# Side-chain changes in a minibinder against Hfq

The target, the bacterial RNA-binding protein Hfq: MSKKINIQDVFLNHLRKKRIPMTVYLVNGVKIEGVIKGFDNFVIIMKDESQKMIYKHAISTIEPSEEILELEMN

The starting minibinder, 89 residues long: SKFLRDFAKDFFDAIKGMPRRERLEQLADFILQGKDFFKSKDNFKKFLEELAKLADKKQAKFVEKVLKLVDKGFSEDDIEKILDEALNQ

Predicted complex (target, then binder):
């Protein structure tokens, strides 16, 4: 059987490929905006004016700018 | 929406080379992940609708059965039952 397709990975890769701006809401309530530049199992890299590395475990929800979906990361 | 349609298309592209049985199993698992991934039941239903539009006949029938359960809620066991029925057609 092939590797299980992970919904978060498909979603993040879609945002990366299409350069779709997004808002990340952290579990502590902090809001970060930008475009995803890359990710692995533990972190995502976002860029607005500067690059930021965000631990996936610190993320509550992600909101793509094109549509309000309120997606749950944890 | 265009975002949800393109997102659904990326999933189907990811499983395109898999055997037919595996593609249905991956779809079932992906939908189970979606149940928790989407905070909004309405957005989850919209996502399922986009999956059904892009799916083949058997996959679409599977997704439509899941859609009927979203409002009342469904368990992993519910999905496994529907999957088993679809695989044994």
């Amino acid at each position: 059987m092939s590797k299980k397709i992970n919904i978060q990975d498909v979603f993040l890769n879609h945002l990366r490929k299409k350069r779709i701006p997004m808002t990340v809401y952290l579990v502590n309530g902090v809001k970060i905006e930008g475009v995803i530049k890359g990710f692995d199992n533990f972190v995502i890299i976002m860029k607005d004016e500067s690059q930021k590395m965000i631990y996936k475990h610190a993320i509550s929800t992600i909101e793509p700018s094109e549509e309000i979906l309120e997606l749950e990361m944890n | 929406s265009k975002f949800l349609r393109d997102f659904a298309k990326d999933f189907f592209d990811a499983i395109k080379g898999m055997p037919r049985r595996e593609r249905l199993e991956q779809l079932a698992d992906f939908i189970l992940q979606g149940k928790d991934f989407f905070k909004s039941k309405d957005n989850f239903k919209k996502f399922l609708e986009e999956l059904a539009k892009l799916a083949d006949k058997k996959q679409a029938k599977f997704v439509e059965k899941v859609l009927k359960l979203v409002d009342k809620g469904f368990s992993e066991d519910d999905i496994e039952k529907i999957l088993d029925e679809a695989l044994n057609q």

The site ran from Hfq's N-terminal loop, M1 to N6, into a helix presenting I7, V10, F11 and H14, with I20 and P64 nearby. The binder met it mainly with helices 1 and 2. All structures and binding effects here were predicted from computer-built complexes, and none was measured. Each variant was made from the best design so far, the baseline, and compared with it.

(1) We begin with L87I, in helix 5, where the leucine had no lasting contact with Hfq. Predicted affinity was essentially unaltered, and the baseline stayed. The isoleucine did not engage the target either, which probably explains why swapping these similar side chains mattered little.

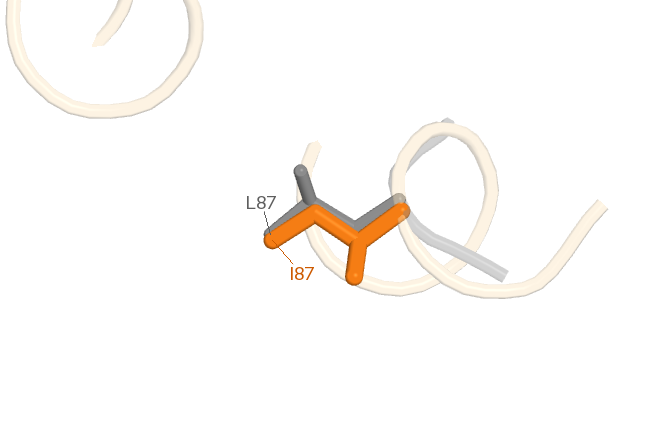
L87I, with no target residue near enough to draw; close-ups show old side chains in gray, new ones in orange and target residues in blue. These views use one predicted model apiece and draw its polar contacts as dashes; the description keeps to bonds found in a majority of the models.

(2) Q26N shortened a helix 2 glutamine that hydrogen-bonded to the backbone of target K3 and I5. So here's the deal: this variant was predicted to bind worse, and was dropped. Asparagine kept those bonds, though binder N43 lost its bond to target L69 and binder I15 gained contact with target I5. The shorter side chain may have shifted the binder, but the contacts gave no clear explanation.

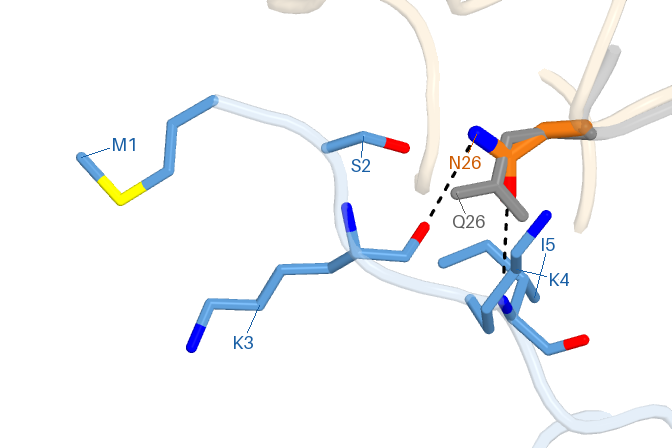
Q26N beside target residues M1 to I5.

(3) Next came D6Q+E22G+Q26M. Binder D6 grazed target H14, while E22 and Q26 hydrogen-bonded to the target backbone at S2, K3 and I5. There was reason to expect much weaker binding. Q6 rested against target H14, but G22 lost contact and M26 only brushed the loop. Neither glycine nor methionine offers a comparable polar group, so the missing bonds were a plausible cause.

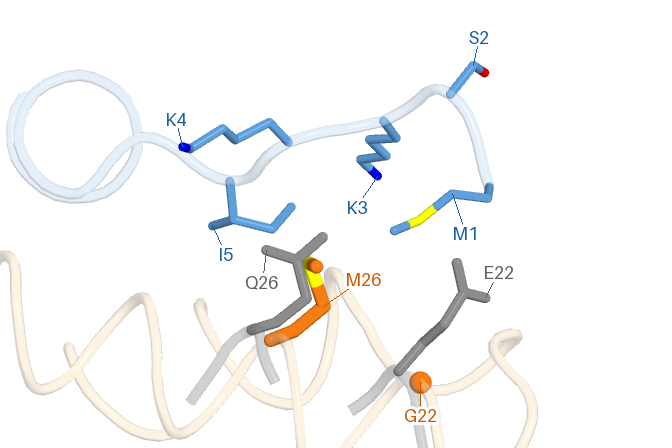
Q26M and E22G with target residues M1 to I5.

(4) F3T+M18Y+F30I changed three hydrophobic residues. Binder F3 lay against target F11, H14, L15, I20, P64 and L69; M18 touched target I5; and F30 covered target I5, I7 and V10. The short version: likely worse binding. T3 reached only target I68, Y18 turned to target S2 and K3, and I30 lost target V10. Removing two rings probably left less nonpolar surface buried.

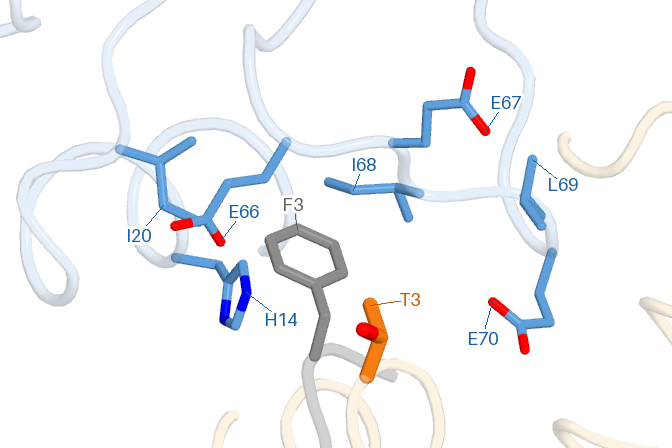
F3T with target H14, I20 and E66 to E70.

(5) D36N+F37L+K39Y altered the end of helix 2 and the following loop. D36 skimmed target E72, F37 contacted target I7, Q8, F11, L71 and E72, and K39 lay along target T61, E70 and E72. Modelled binding worsened sharply. Only L37 against target I7 remained, and the backbone bonds to target E70 and E72 vanished, suggesting a lost grip on Hfq's C-terminal stretch.

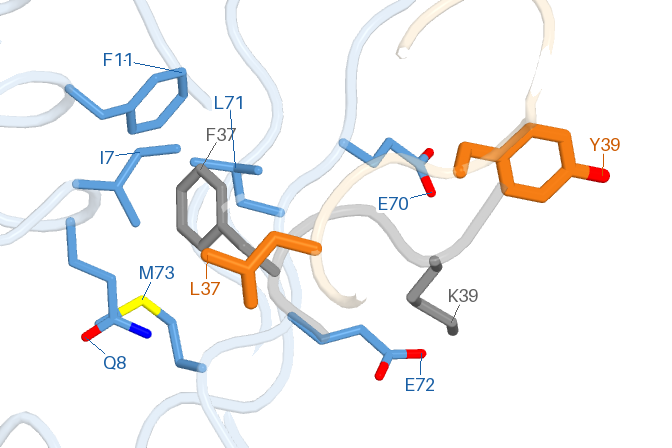
F37L and K39Y with target I7, Q8, F11 and E70 to M73.

(6) Q33L replaced a helix 2 glutamine that touched target I7 and hydrogen-bonded to the backbone of target I5 and I7. The predicted outcome was a large loss of affinity. The variant could not be placed reliably, so its contacts were unknown. Leucine's side chain cannot hydrogen-bond, however, which suggested that the amide had been an anchor.

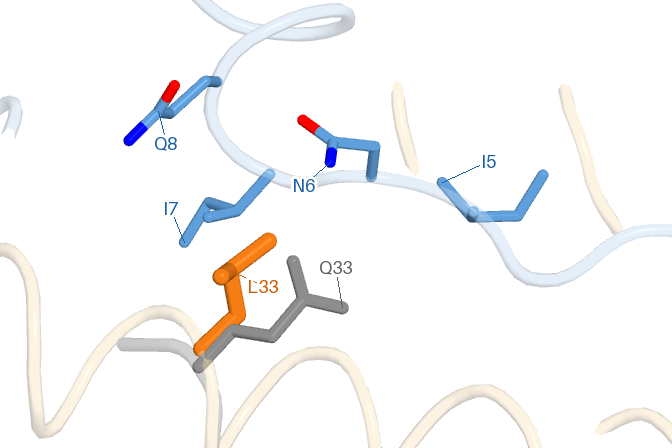
Q33L laid onto the baseline's pose, with target I5 to Q8.

(7) In D6N+E22L+E25F, the old D6 and E25 lightly touched target H14 and M1, respectively, and E22 bonded to the backbone of target S2. Predicted affinity was severely compromised. No dependable complex emerged. Losing two glutamates near the target's N-terminus may have removed useful polar contacts, but the three changes could not be separated.

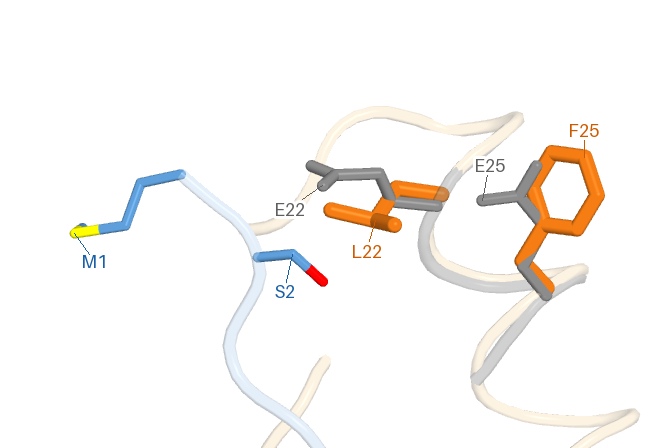
E22L and E25F with target M1 and S2.

(8) Now take D6G+A14L+D29S. In helix 1, D6 and A14 just reached target H14 and I5, respectively; in helix 2, D29 formed a salt bridge with target K4. Here the deal was better predicted binding, and all three changes entered the baseline. L14 packed against target I5, as Q26 now did, while binder M18 withdrew from it. S29 still touched target K4, without the salt bridge. Leucine plausibly covered I5 better than alanine had, though this variant alone could not assign credit.

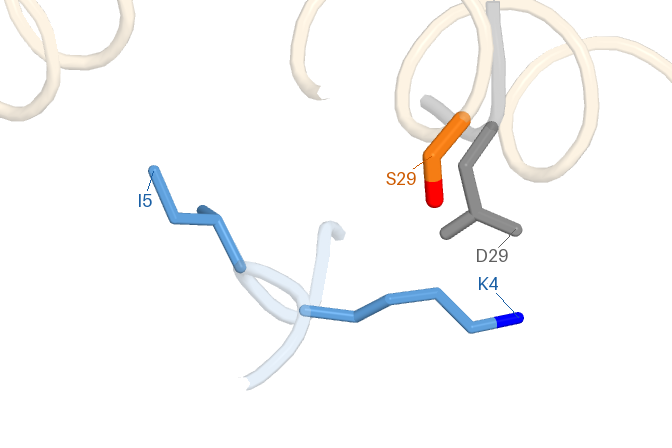
D29S with target K4 and I5.

(9) F7M+R20E+D56T combined a change at F7, which lay across target I7, V10 and F11, with two at positions lacking stable contacts. There was reason to expect neither stronger nor weaker binding, so the baseline stood. M7 kept target I7 and F11 but lost V10. A flexible hydrophobic chain apparently could stand in for the ring.

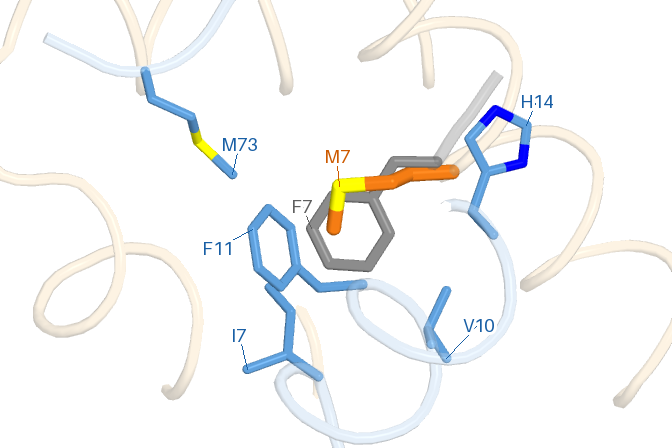
F7M with target I7, V10, F11, H14 and M73.

(10) F7L+F44Y+D77E changed the same phenylalanine, plus residues in helices 3 and 5 that made no regular contact with Hfq. In short, binding was likely unchanged, and nothing was carried forward. L7 retained target V10 and F11 while giving up I7, again suggesting that partial hydrophobic coverage was enough here.

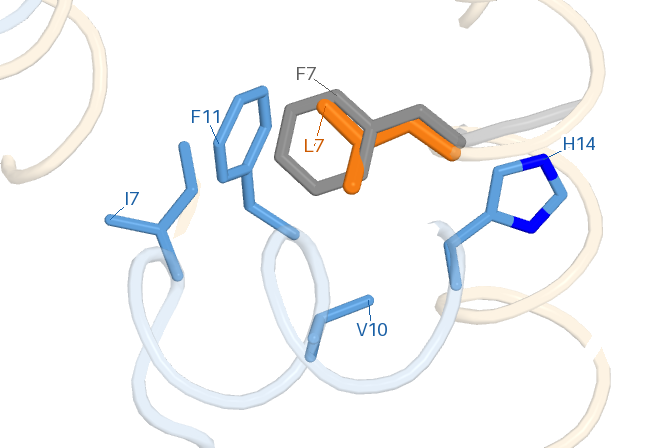
F7L with target I7, V10, F11 and H14.

(11) A8V enlarged a helix 1 alanine that had no persistent target contact. Computed binding held, and so did the baseline. Valine found no partner on Hfq either, and a new contact between binder F7 and target H14 brought no evident benefit.

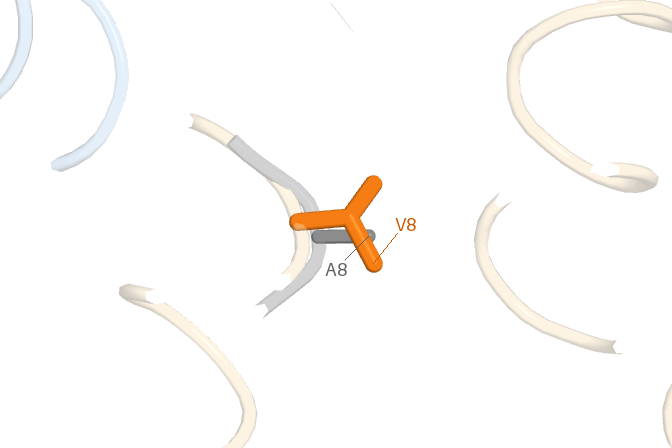
A8V, with no target residue close enough to show.

(12) F37H exchanged the ring at the end of helix 2, which in this baseline touched target I7, Q8 and F11. The predicted outcome was a gain of affinity, and H37 joined the baseline. It kept target I7 and Q8 but lost F11, while binder E22 gained a bond to the backbone of target S2. A smaller, more polar ring may suit the spot beside Q8, although the contacts did not settle the reason.

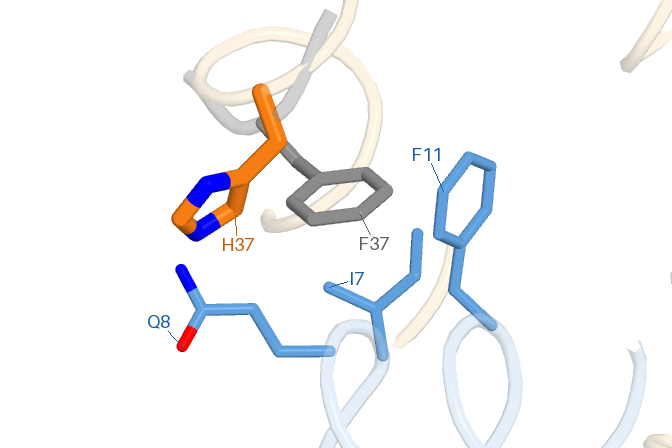
F37H with target I7, Q8 and F11.

(13) F7M then appeared alone, replacing the ring over target I7, V10 and F11. Predicted affinity was about the same, and F7 stayed. Methionine once more kept target I7 and F11, and binder F47 also reached I7. This supported the idea that position 7 accepts more than one hydrophobic shape.

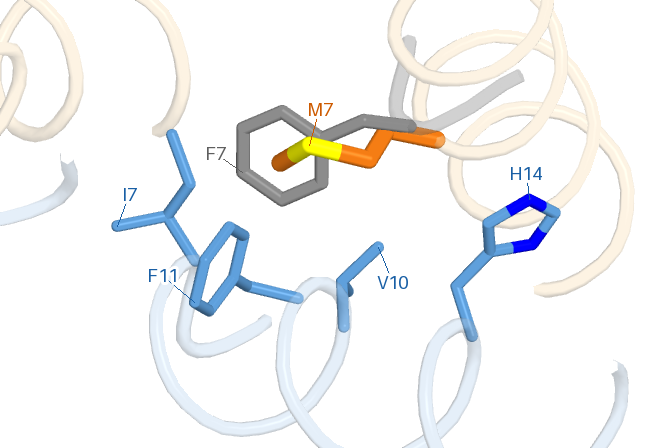
F7M with target I7, V10, F11 and H14.

(14) G6D restored the starting aspartate where glycine had only grazed target H14. Here's the deal with this one: it was predicted to bind far worse. D6 sat at the edge of target H14 and K18, binder K2 came near the like-charged target K18, and binder F3 lost target L15, I20 and P64. This isolated glycine's value in the baseline. Having no side chain may have let helix 1 settle so that F3 reached its patch.

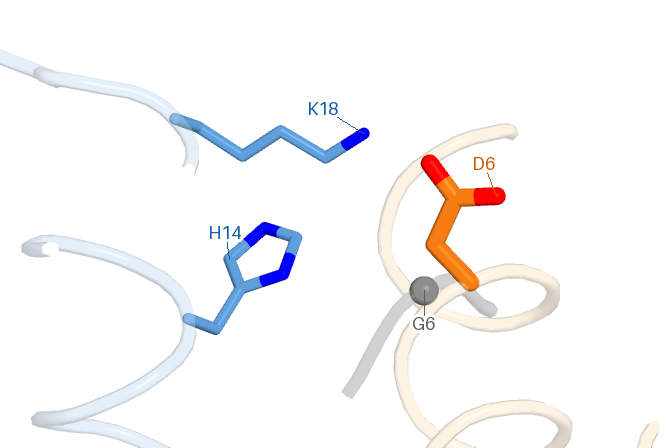
G6D with target H14 and K18.

(15) G6Q+F7V+Q26F changed the glycine beside target H14, the ring over target I7, V10 and F11, and the glutamine bonded to target K3 and I5. There was reason to expect far weaker binding. No trustworthy arrangement was found. Added bulk at position 6 and lost hydrogen bonds at 26 were both suspects, and valine's part remained unknown.

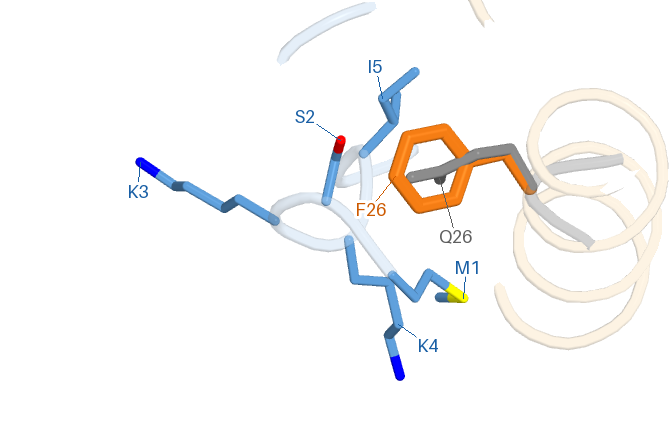
Q26F laid onto the baseline's pose, with target M1 to I5.

(16) K41E reversed a charge in helix 3, at a residue with no sustained target contact. The short version was likely no change in binding, and the baseline remained. Glutamate also stayed clear of Hfq, so charge here seemed to matter little.

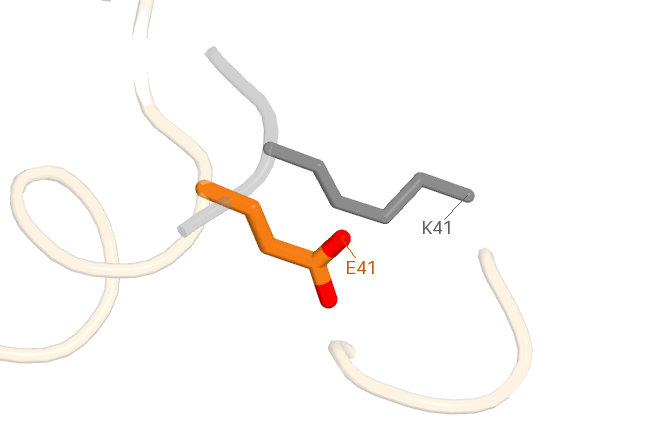
K41E, with no target residue within drawing range.

(17) E22V+E25I+Q33M made three helix 2 residues nonpolar. E22 had touched target M1 and hydrogen-bonded to S2, E25 had rested on target M1, and Q33 had bonded to the backbone of target I5 and I7. Predicted binding worsened greatly. V22 and I25 lost their contacts, while M33 lay against target K4, N6 and I7 without hydrogen bonds. Packing apparently could not replace polar recognition of this loop.

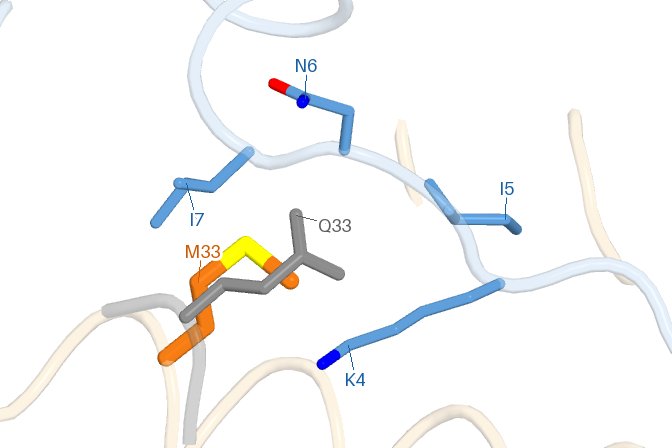
Q33M with target K4 to I7.

(18) F3M+E22Y+F30L changed F3 on the patch around target L15, E22 at target M1 and S2, and F30 over target I5, I7 and V10. The predicted outcome was a loss of affinity. M3 slid from target F11 and H14 toward E67 and L69. Y22 kept the backbone bond to target S2 but lost M1, and L30 retained only target I7. Thinner coverage of the target helix may have contributed.

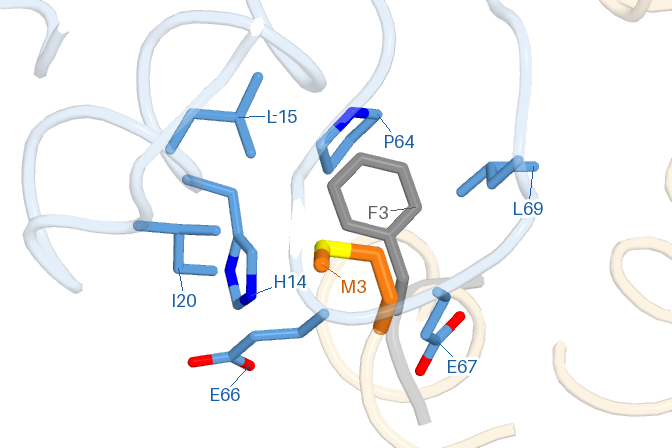
F3M with target H14, L15, I20, P64, E66, E67 and L69.

(19) F3Q+F7W+G34W replaced the helix 1 rings that shared target F11, along with a helix 2 glycine that just reached target I7. Predicted affinity was badly compromised. With no reliable structure, we can only guess that glutamine suited the hydrophobic patch poorly or that the tryptophans crowded the interface.

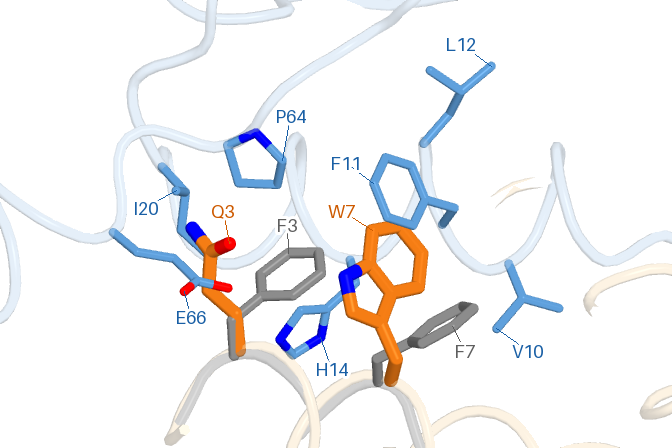
F3Q and F7W laid onto the baseline's pose, with target residues including V10, F11, H14, I20 and P64.

The best design overall was variant 12, carrying D6G+A14L+D29S+F37H. It was predicted to bind far better than the start, with a confidently modelled interface.

Its sequence: SKFLRGFAKDFFDLIKGMPRRERLEQLASFILQGKDHFKSKDNFKKFLEELAKLADKKQAKFVEKVLKLVDKGFSEDDIEKILDEALNQ

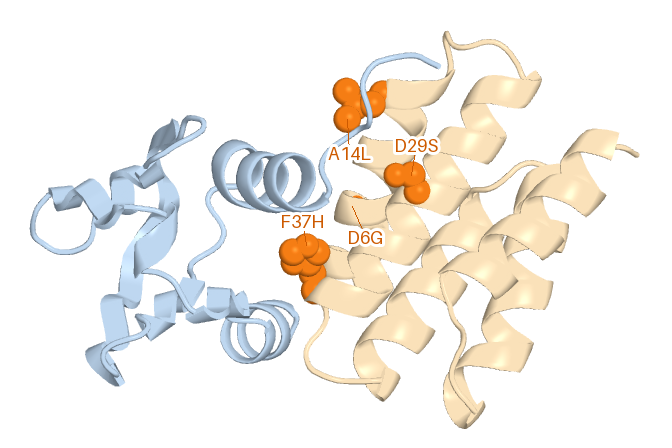
The final complex, with the target pale blue, the binder pale orange and side chains that differ from the start as orange spheres.

So what did Hfq want from a binder? Along its N-terminal loop, the predictions favored polar side chains that hydrogen-bond to backbone: binder E22, Q26 and Q33. Single changes supported glutamine at both 26 and 33, whereas the case for E22 came only from combined changes.

Over target I5 and the helix beyond it, the predictions favored hydrophobic cover from binder F3, F7, F11, L14 and F30. Position 7 accepted methionine or leucine. Phenylalanine looked preferable at 3 and 30, though neither was changed alone. The predictions also favored glycine at 6, beside target H14, and histidine at 37, against target I7 and Q8.

They argued against making the loop-binding residues hydrophobic, shortening Q26 or returning aspartate to position 6, and they offered no gain from the changes tried away from the interface.